The binder covers a surface of methylmalonyl-CoA epimerase where strands bearing aromatic and histidine side chains meet loops and helices with several charged residues. It is a 68-residue, three-helix minibinder.

Target sequence: MSGFQINHIAIVVSDLSNALGFWRDALGLPVGRLEQNDTEQVEIAFLPVGGAEIELISPTSGETGVGRYLAKTGGGLHHLCLEVPDIDAALKSLADAHVELINAAPNTRDDGTRYAFVHPRSTGGVLLELYELPVPKAEA

Starting binder sequence: NRERGRRLADEALRLLEEAAPLNPDEASEIMFQVVFLPSPGDIDDEADFRVLEREIARLRALIEAARQ

The two are predicted to dock like this:
């Protein structure tokens, strides 16, 4: 289980421009990119920090899970993502320890990233995401 | 009723585990709807129950569609 790195910390905000007033303008973090995801109905700002990213996520609709999270909590830390060298091994180790997994096996994004979520009841209240980044086959 | 909320949340988690390999994108969207429910403290349990019941129905439909 060694070799973990933080991939990103996702923070829900009510208004992306207002949040950038603090994170970009006052604190001085650059914005690496902006995305609008119409399927998930969110806007996301990605702010690189030390090889990881802060993701500022603003819902574009109150009817989504992120929108409900915002309405009930006022926003804030939503999930933490850790990179692991071998997600299959990580999930097996967590399952052997009787950790509650949302995903017992990893799913794959279009870019080849494999991911799984761990339920916050097992982590002390934190929604934890695990990533295994793709290894380019042509690298050699 | 805290007992009812716990039973609904446990049912949603069980169905999520089954649904996720069948339709990962939709299961992830549903996961974000329910993963923090029932809310702690004095938040309105009736709203939480409605969301849990709605998303459980979505998960069951997703699983049933995969059986065709």
């Amino acid at each position: 289980m060694s070799g973990f790195q933080i991939n990103h910390i996702a923070i829900v905000v009510s208004d992306l421009s207002n949040a950038l007033g603090f994170w970009r303008d006052a604190l001085g973090l650059p914005v690496g990119r902006l995305e609008q995801n119409d399927t998930e109905q969110v806007e996301i700002a990605f702010l690189p920090v030390g090889g990881a990213e802060i993701e500022l996520i603003s819902p574009t609709s109150g009817e989504t899970g992120v929108g409900r999270y915002l309405a009930k909590t006022g926003g804030g830390l939503h999930h933490l993502c850790l990179e692991v060298p071998d997600i299959d091994a990580a999930l097996k180790s967590l399952a052997d320890a009787h950790v509650e997994l949302i995903n017992a096996a990893p799913n794959t994004r279009d870019d080849g990233t494999r991911y799984a979520f761990v339920h916050p009841r097992s982590t002390g209240g934190v929604l934890l995401e695990l990533y295994e980044l793709p290894v380019p086959k042509a690298e050699a | 009723n805290r007992e009812r909320g716990r039973r609904l949340a446990d049912e949603a988690l069980r169905l999520l585990e089954e649904a996720a390999p069948l339709n990962p994108d939709e299961a992830s969207e549903i996961m974000f709807q329910v993963v923090f429910l029932p809310s702690p403290g004095d938040i309105d349990d009736e709203a939480d129950f409605r969301v849990l019941e709605r998303e459980i129905a979505r998960l069951r439909a997703l699983i049933e569609a995969a059986r065709q």

At the start, binder Met31, Phe32, Val35 and Phe36 lie against a largely hydrophobic patch around target Phe117 and Leu127, while binder Asp10 and Asp48 pair with target Arg121 and Lys72. All structures and changes in binding are computed, and none has been checked by measurement. Each variant is made from, and compared with, the best design so far, called the template.

## Variant 1

The predicted effect of Glu17Gly, Met31Val and Gln33Glu is weaker binding. In the template, these positions touch target Ala104, the hydrophobic patch and target Glu63 to Gly65, respectively. The variant cannot be placed reliably. Glycine and valine may cost both packing and helix stability, but no single edit can be blamed.

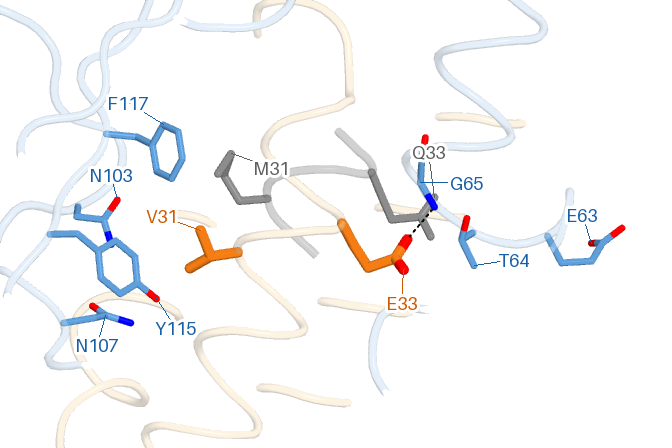
Met31Val and Gln33Glu near target Glu63 and Phe117, with old side chains gray, new ones orange and target residues blue. Here and below, any dashes link polar atoms that lie close in one sampled model; the text counts only contacts that most of the models share.

## Variant 2

The Glu17Met variant is predicted to be a far weaker binder than the template. The original glutamate, in helix 1, rests against target Ala104. Methionine yields no dependable model of the complex, so contacts cannot explain the size of the loss.

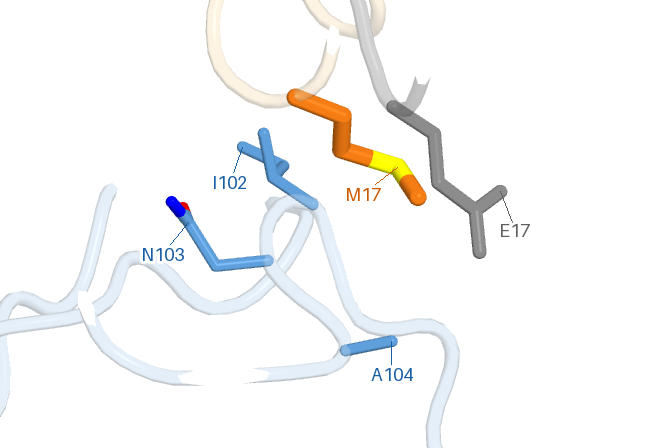
Glu17Met with target Ile102, Asn103 and Ala104.

## Variant 3

Benchmarked against the template, Ala47Arg ranks about equally for predicted binding. This helix 3 position has no stable contact as alanine, and arginine brings a positive charge near target Arg68. A new hydrogen bond from binder Ser28 to target Tyr115 may offset the repulsion. The edit is not kept.

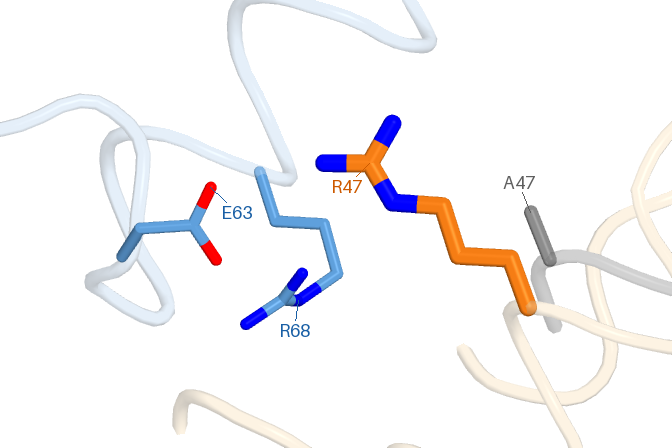
Ala47Arg with target Glu63 and Arg68.

## Variant 4

With Asp48Arg, the design is expected to bind far worse. The helix 3 aspartate forms a salt bridge with target Lys72. No reliable pose emerges for the variant, but reversing the charge plausibly turns that attraction into repulsion.

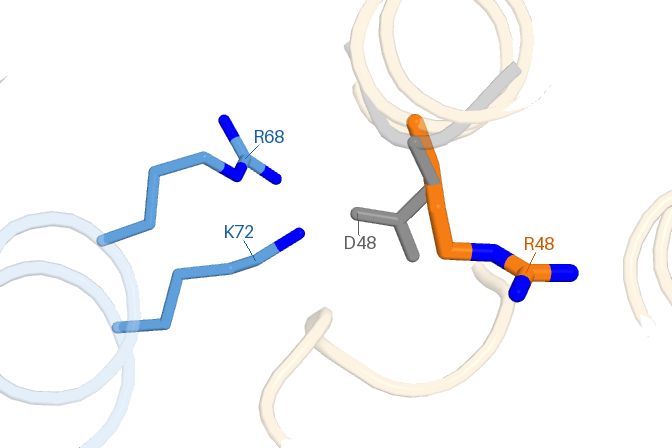
Asp48Arg, overlaid on the earlier pose, with target Arg68 and Lys72.

## Variant 5

Computed affinity following Leu16Ile is essentially unchanged. Both isomers only graze target Ile102 from helix 1, which may explain why their shape matters little. The template retains leucine.

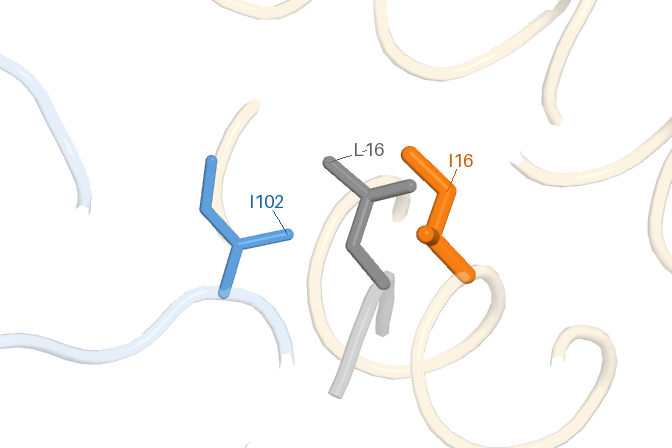
Leu16Ile with target Ile102.

## Variant 6

Together, Leu13Trp, Gln33Tyr and Ile43Tyr weaken predicted affinity. Binder Leu13 sits against target Ile102 and His119, binder Gln33 hydrogen-bonds to the backbone of target Glu63, and binder Ile43 has no lasting contact. Bulky rings may fit poorly at the first two sites, although the variant's placement is uncertain.

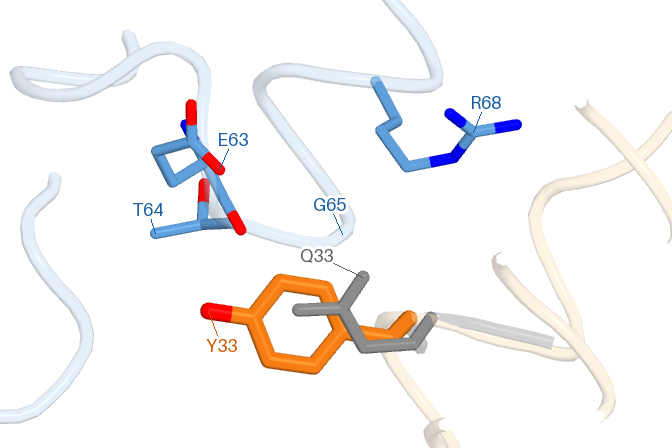
Gln33Tyr, overlaid on the earlier pose, with target Glu63, Thr64 and Gly65.

## Variant 7

The expected effect of Glu17Arg is much stronger binding. Where glutamate leans on target Ala104, arginine hydrogen-bonds to the backbone of target Leu101 and lies along Ile102, which binder Leu16 now also engages. Arginine combines reach with hydrogen-bond donors suited to a backbone carbonyl, which may set it apart from glutamate, methionine and glycine. This variant becomes the template.

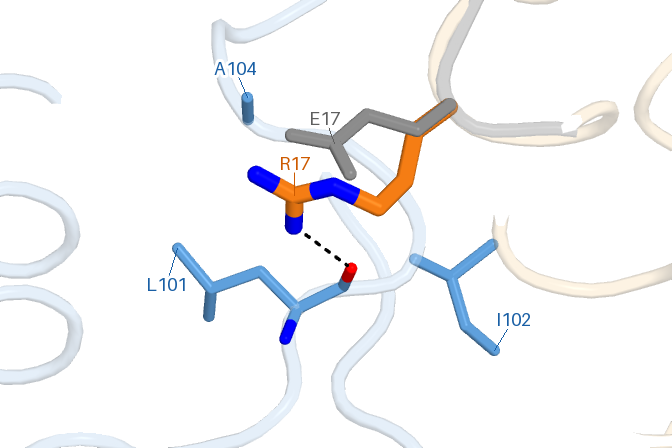
Glu17Arg with target Leu101, Ile102 and Ala104.

## Variant 8

The Phe32Tyr variant is about the same as the template in modelled binding. The helix 2 ring keeps its contacts with target His78, Phe117 and Leu127 and adds Glu40, while binder Ser39 loses its hydrogen bond to target Lys72. The hydroxyl appears tolerated without net benefit, and the template stands.

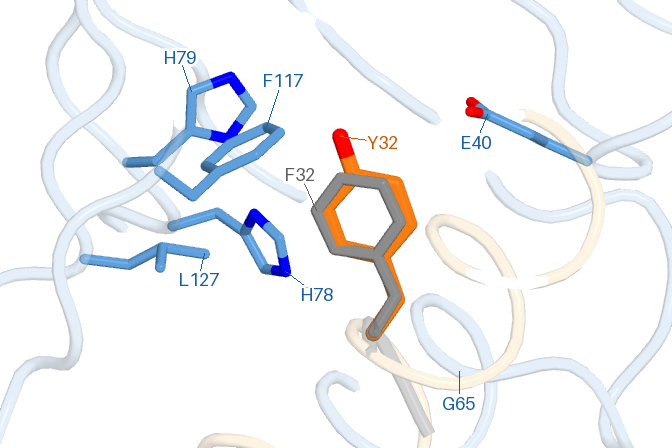
Phe32Tyr with target Glu40, His78, Phe117 and Leu127.

## Variant 9

Against the template, the combination of Glu29Lys, Phe32Tyr and Val35Pro ranks far lower for predicted binding. The binder shifts, and its loop residue 35 leaves target Pro120 and Leu127 for Ile102. Binder Tyr32 loses the ring's former packing and, like the new lysine, only brushes target Glu40. Dislodging the ring may contribute, but this variant alone cannot separate the edits.

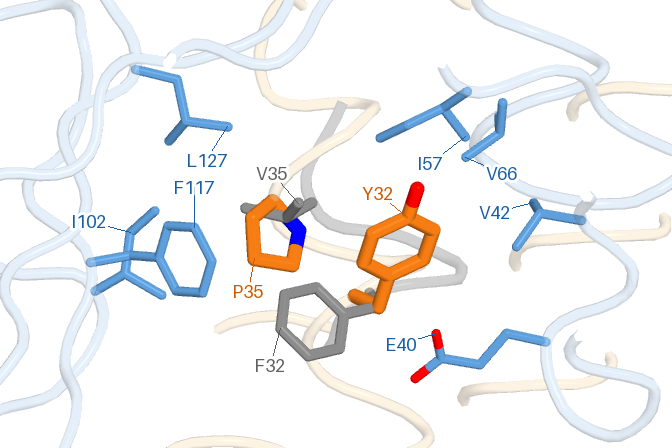
Phe32Tyr and Val35Pro, with the old binder overlaid on the new pose, near target Glu40, Val66 and Ile102.

## Variant 10

With Val35Pro alone, the design is expected to bind better. Proline gives up valine's packing against target Pro120 and Leu127 and merely skims Gly65 and Arg68. The binder shifts, losing its salt bridge to target Arg121 but gaining hydrogen bonds from its Arg17 to the target Ile102 backbone and from its Pro24 backbone to target Tyr115. Proline may therefore act indirectly, by constraining the loop. The edit is carried forward.

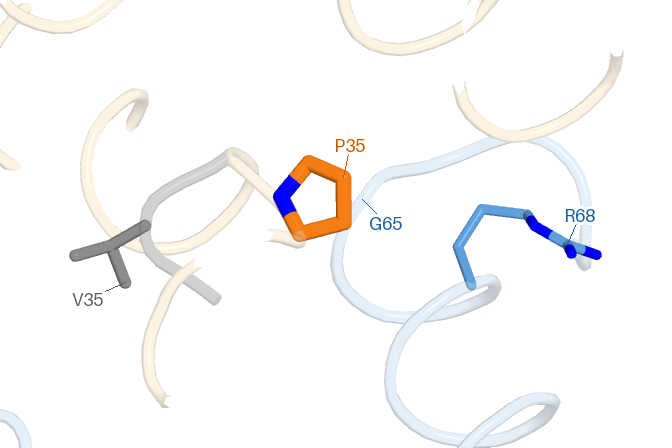
Val35Pro, with the old binder overlaid on the new pose, near target Gly65 and Arg68.

## Variant 11

Predicted affinity following Glu29Asp, Met31Gln and Pro38Tyr turns out about the same. Binder Asp29 adds a salt bridge to target Arg109 but remains near the like-charged Glu40. Binder Gln31 loses methionine's contact with target Ile102, while the loop tyrosine settles against target Ile102, His119 and Pro120. Gains and losses may cancel, and none of the edits is kept.

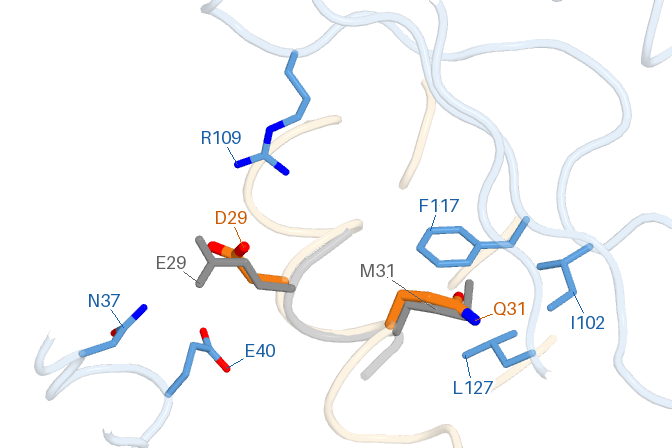
Glu29Asp and Met31Gln with target Glu40, Ile102, Arg109 and Phe117.

## Variant 12

Pro35Gln greatly weakens predicted affinity. Glutamine makes more direct contact than proline, touching target Phe117 and forming a backbone hydrogen bond to His78. However, the binder moves again and loses the hydrogen bonds gained in variant 10, supporting the inference that proline matters through the pose it favors.

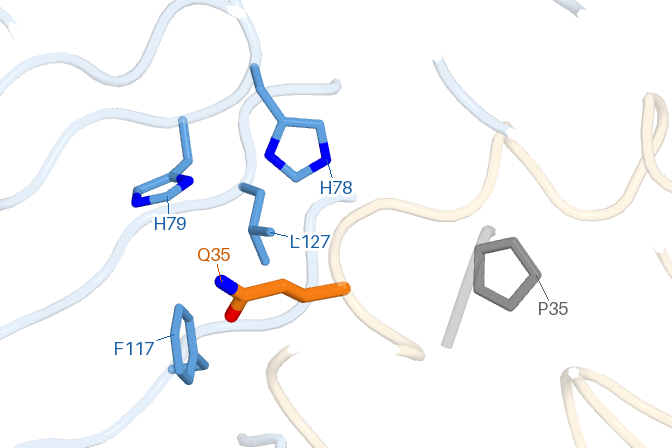
Pro35Gln, with the old binder overlaid on the new pose, near target His78 and Phe117.

## Variant 13

For Ser28Glu, Glu29Lys and Phe32Tyr, all in helix 2, the predicted effect is stronger binding. Binder Glu28 replaces serine's hydrogen bond to target Arg109 with a salt bridge and hydrogen-bonds to target Tyr131, despite lying near the acidic Glu129. Binder Lys29 removes a like-charge pairing with target Glu40, and binder Tyr32 gains a hydrogen bond to target Glu129.

All three edits enter the template. This design differs from variant 9 only by Ser28Glu, so the glutamate appears decisive in this background.

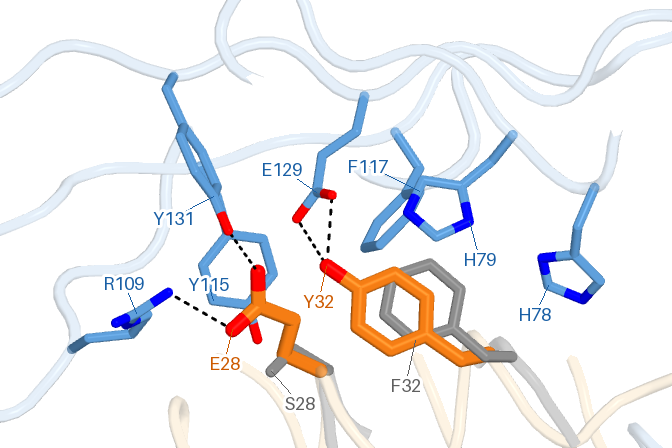
Phe32Tyr and Ser28Glu with target Arg109, Tyr115, Glu129 and Tyr131.

## Variant 14

The variant with Ala20Phe, Glu28Trp and Arg54Thr is predicted to be a far weaker binder than the template. Phenylalanine adds packing around target Tyr115, but tryptophan forfeits the links to target Arg109 and Tyr131 while bonding to Glu129. Threonine loses helix 3's hydrogen bond to the target Glu63 backbone. Aromatic bulk seems a poor substitute for these polar contacts.

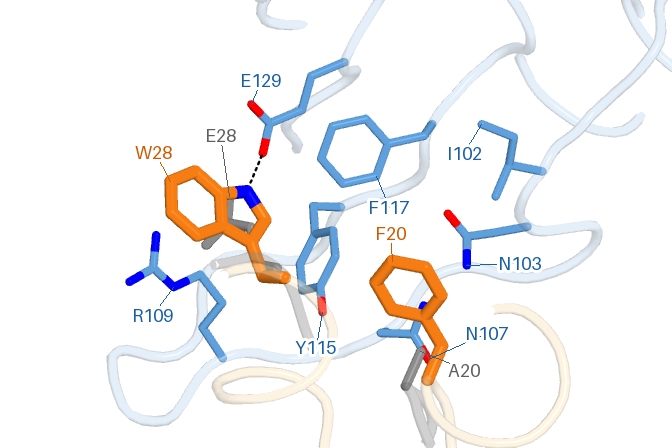
Glu28Trp and Ala20Phe with target Arg109, Tyr115, Phe117 and Glu129.

## Variant 15

Benchmarked against the template, Tyr32Glu with Asp45Ser and Arg50Glu ranks far lower for computed binding. In the template, these positions hydrogen-bond to target Glu129 and form salt bridges with Arg68 and Glu63, respectively. The variant has no trustworthy pose, but both bridges are presumably lost, and each new glutamate could face an acidic partner.

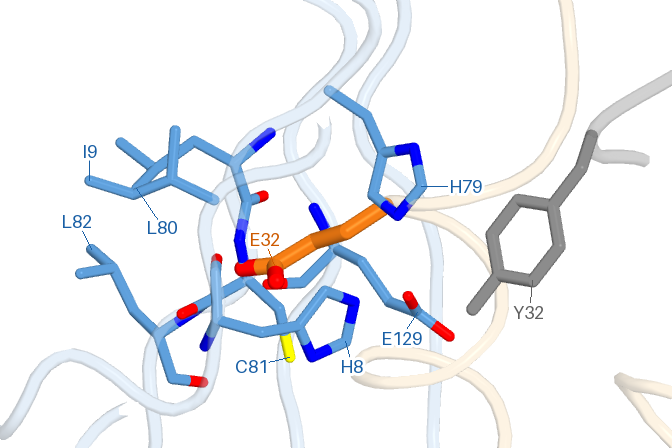
Tyr32Glu, overlaid on the earlier pose, with target His8, His79 and Glu129.

## Variant 16

With Ala20Leu, Pro40Gly and Asp44Ser, the design is expected to bind worse. Leucine presses on target Tyr115, which alanine scarcely reaches, and binder Glu28 loses its backbone hydrogen bond to that residue. Neither loop position makes firm contact before or after. Crowding near the tyrosine or a looser loop could be responsible.

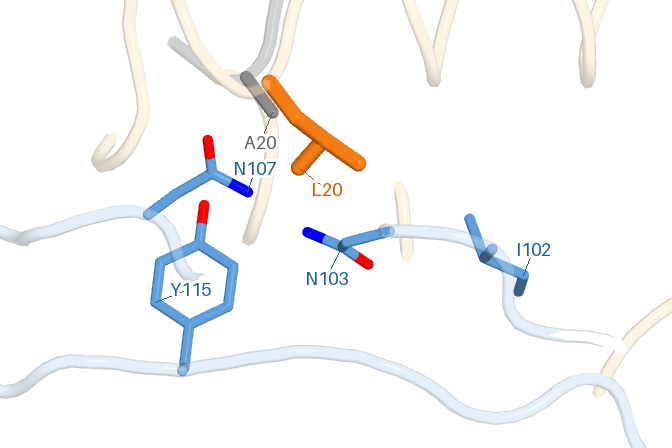
Ala20Leu with target Asn103, Asn107 and Tyr115.

## Variant 17

Modelled affinity following Gln33Leu, Asp42Asn and Ala47Glu is far lower. Binder Gln33 hydrogen-bonds to target Glu40, Gly65 and Val66, which a leucine side chain cannot do. Binder Asp42 bonds to target Lys72 through its backbone, and binder Ala47 rests on target Arg68. Loss of the glutamine network is a plausible cause, but the edits are not isolated and the variant cannot be positioned with confidence.

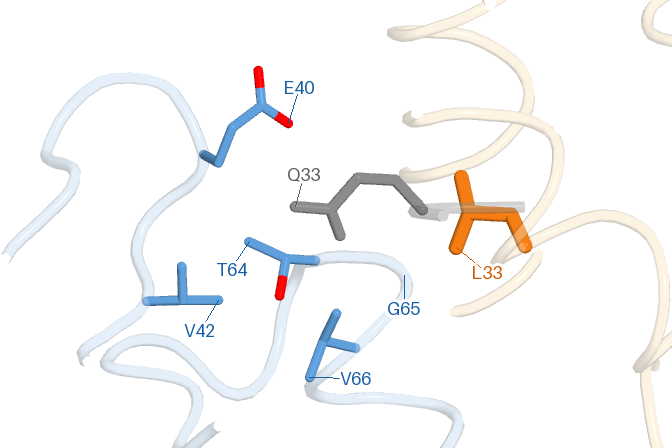
Gln33Leu, overlaid on the earlier pose, with target Glu40, Gly65 and Val66.

## What the predictions favor

The best design is variant 13, which carries Glu17Arg, Ser28Glu, Glu29Lys, Phe32Tyr and Val35Pro and is predicted to bind far better than the start.

Final binder sequence: NRERGRRLADEALRLLREAAPLNPDEAEKIMYQVPFLPSPGDIDDEADFRVLEREIARLRALIEAARQ

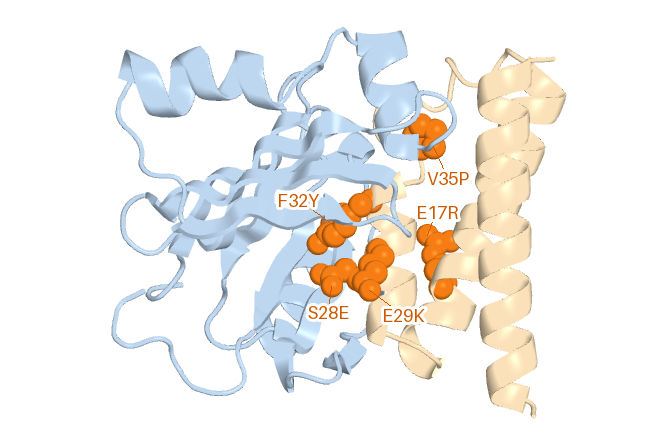
The final complex, with the target pale blue, the binder pale orange and side chains that differ from the start as orange spheres.

The predictions favor a hydrophobic center surrounded by matched polar contacts. On binder helix 1, Leu13 covers target Ile102 and Arg17 donates hydrogen bonds to the adjacent backbone. On helix 2, they favor glutamate at 28 for target Arg109, methionine at 31 and an aromatic ring at 32 for target Phe117, and glutamine at 33 for the backbone around target Gly65. Binder Pro35 seems to set the pose, and with it, Lys29 and Tyr32 together fare well only alongside Glu28. Further along the binder, acids at 45 and 48 complement target Arg68 and Lys72, while arginines at 50, 54 and 58 meet target Glu63 and Glu40.

The predictions disfavor arginine at binder position 48, methionine at 17 and glutamine at 35. Less certainly, because the edits come in groups, they also argue against an acid at 32 and against trading the polar side chains at 28 and 33 for aromatic or hydrophobic ones.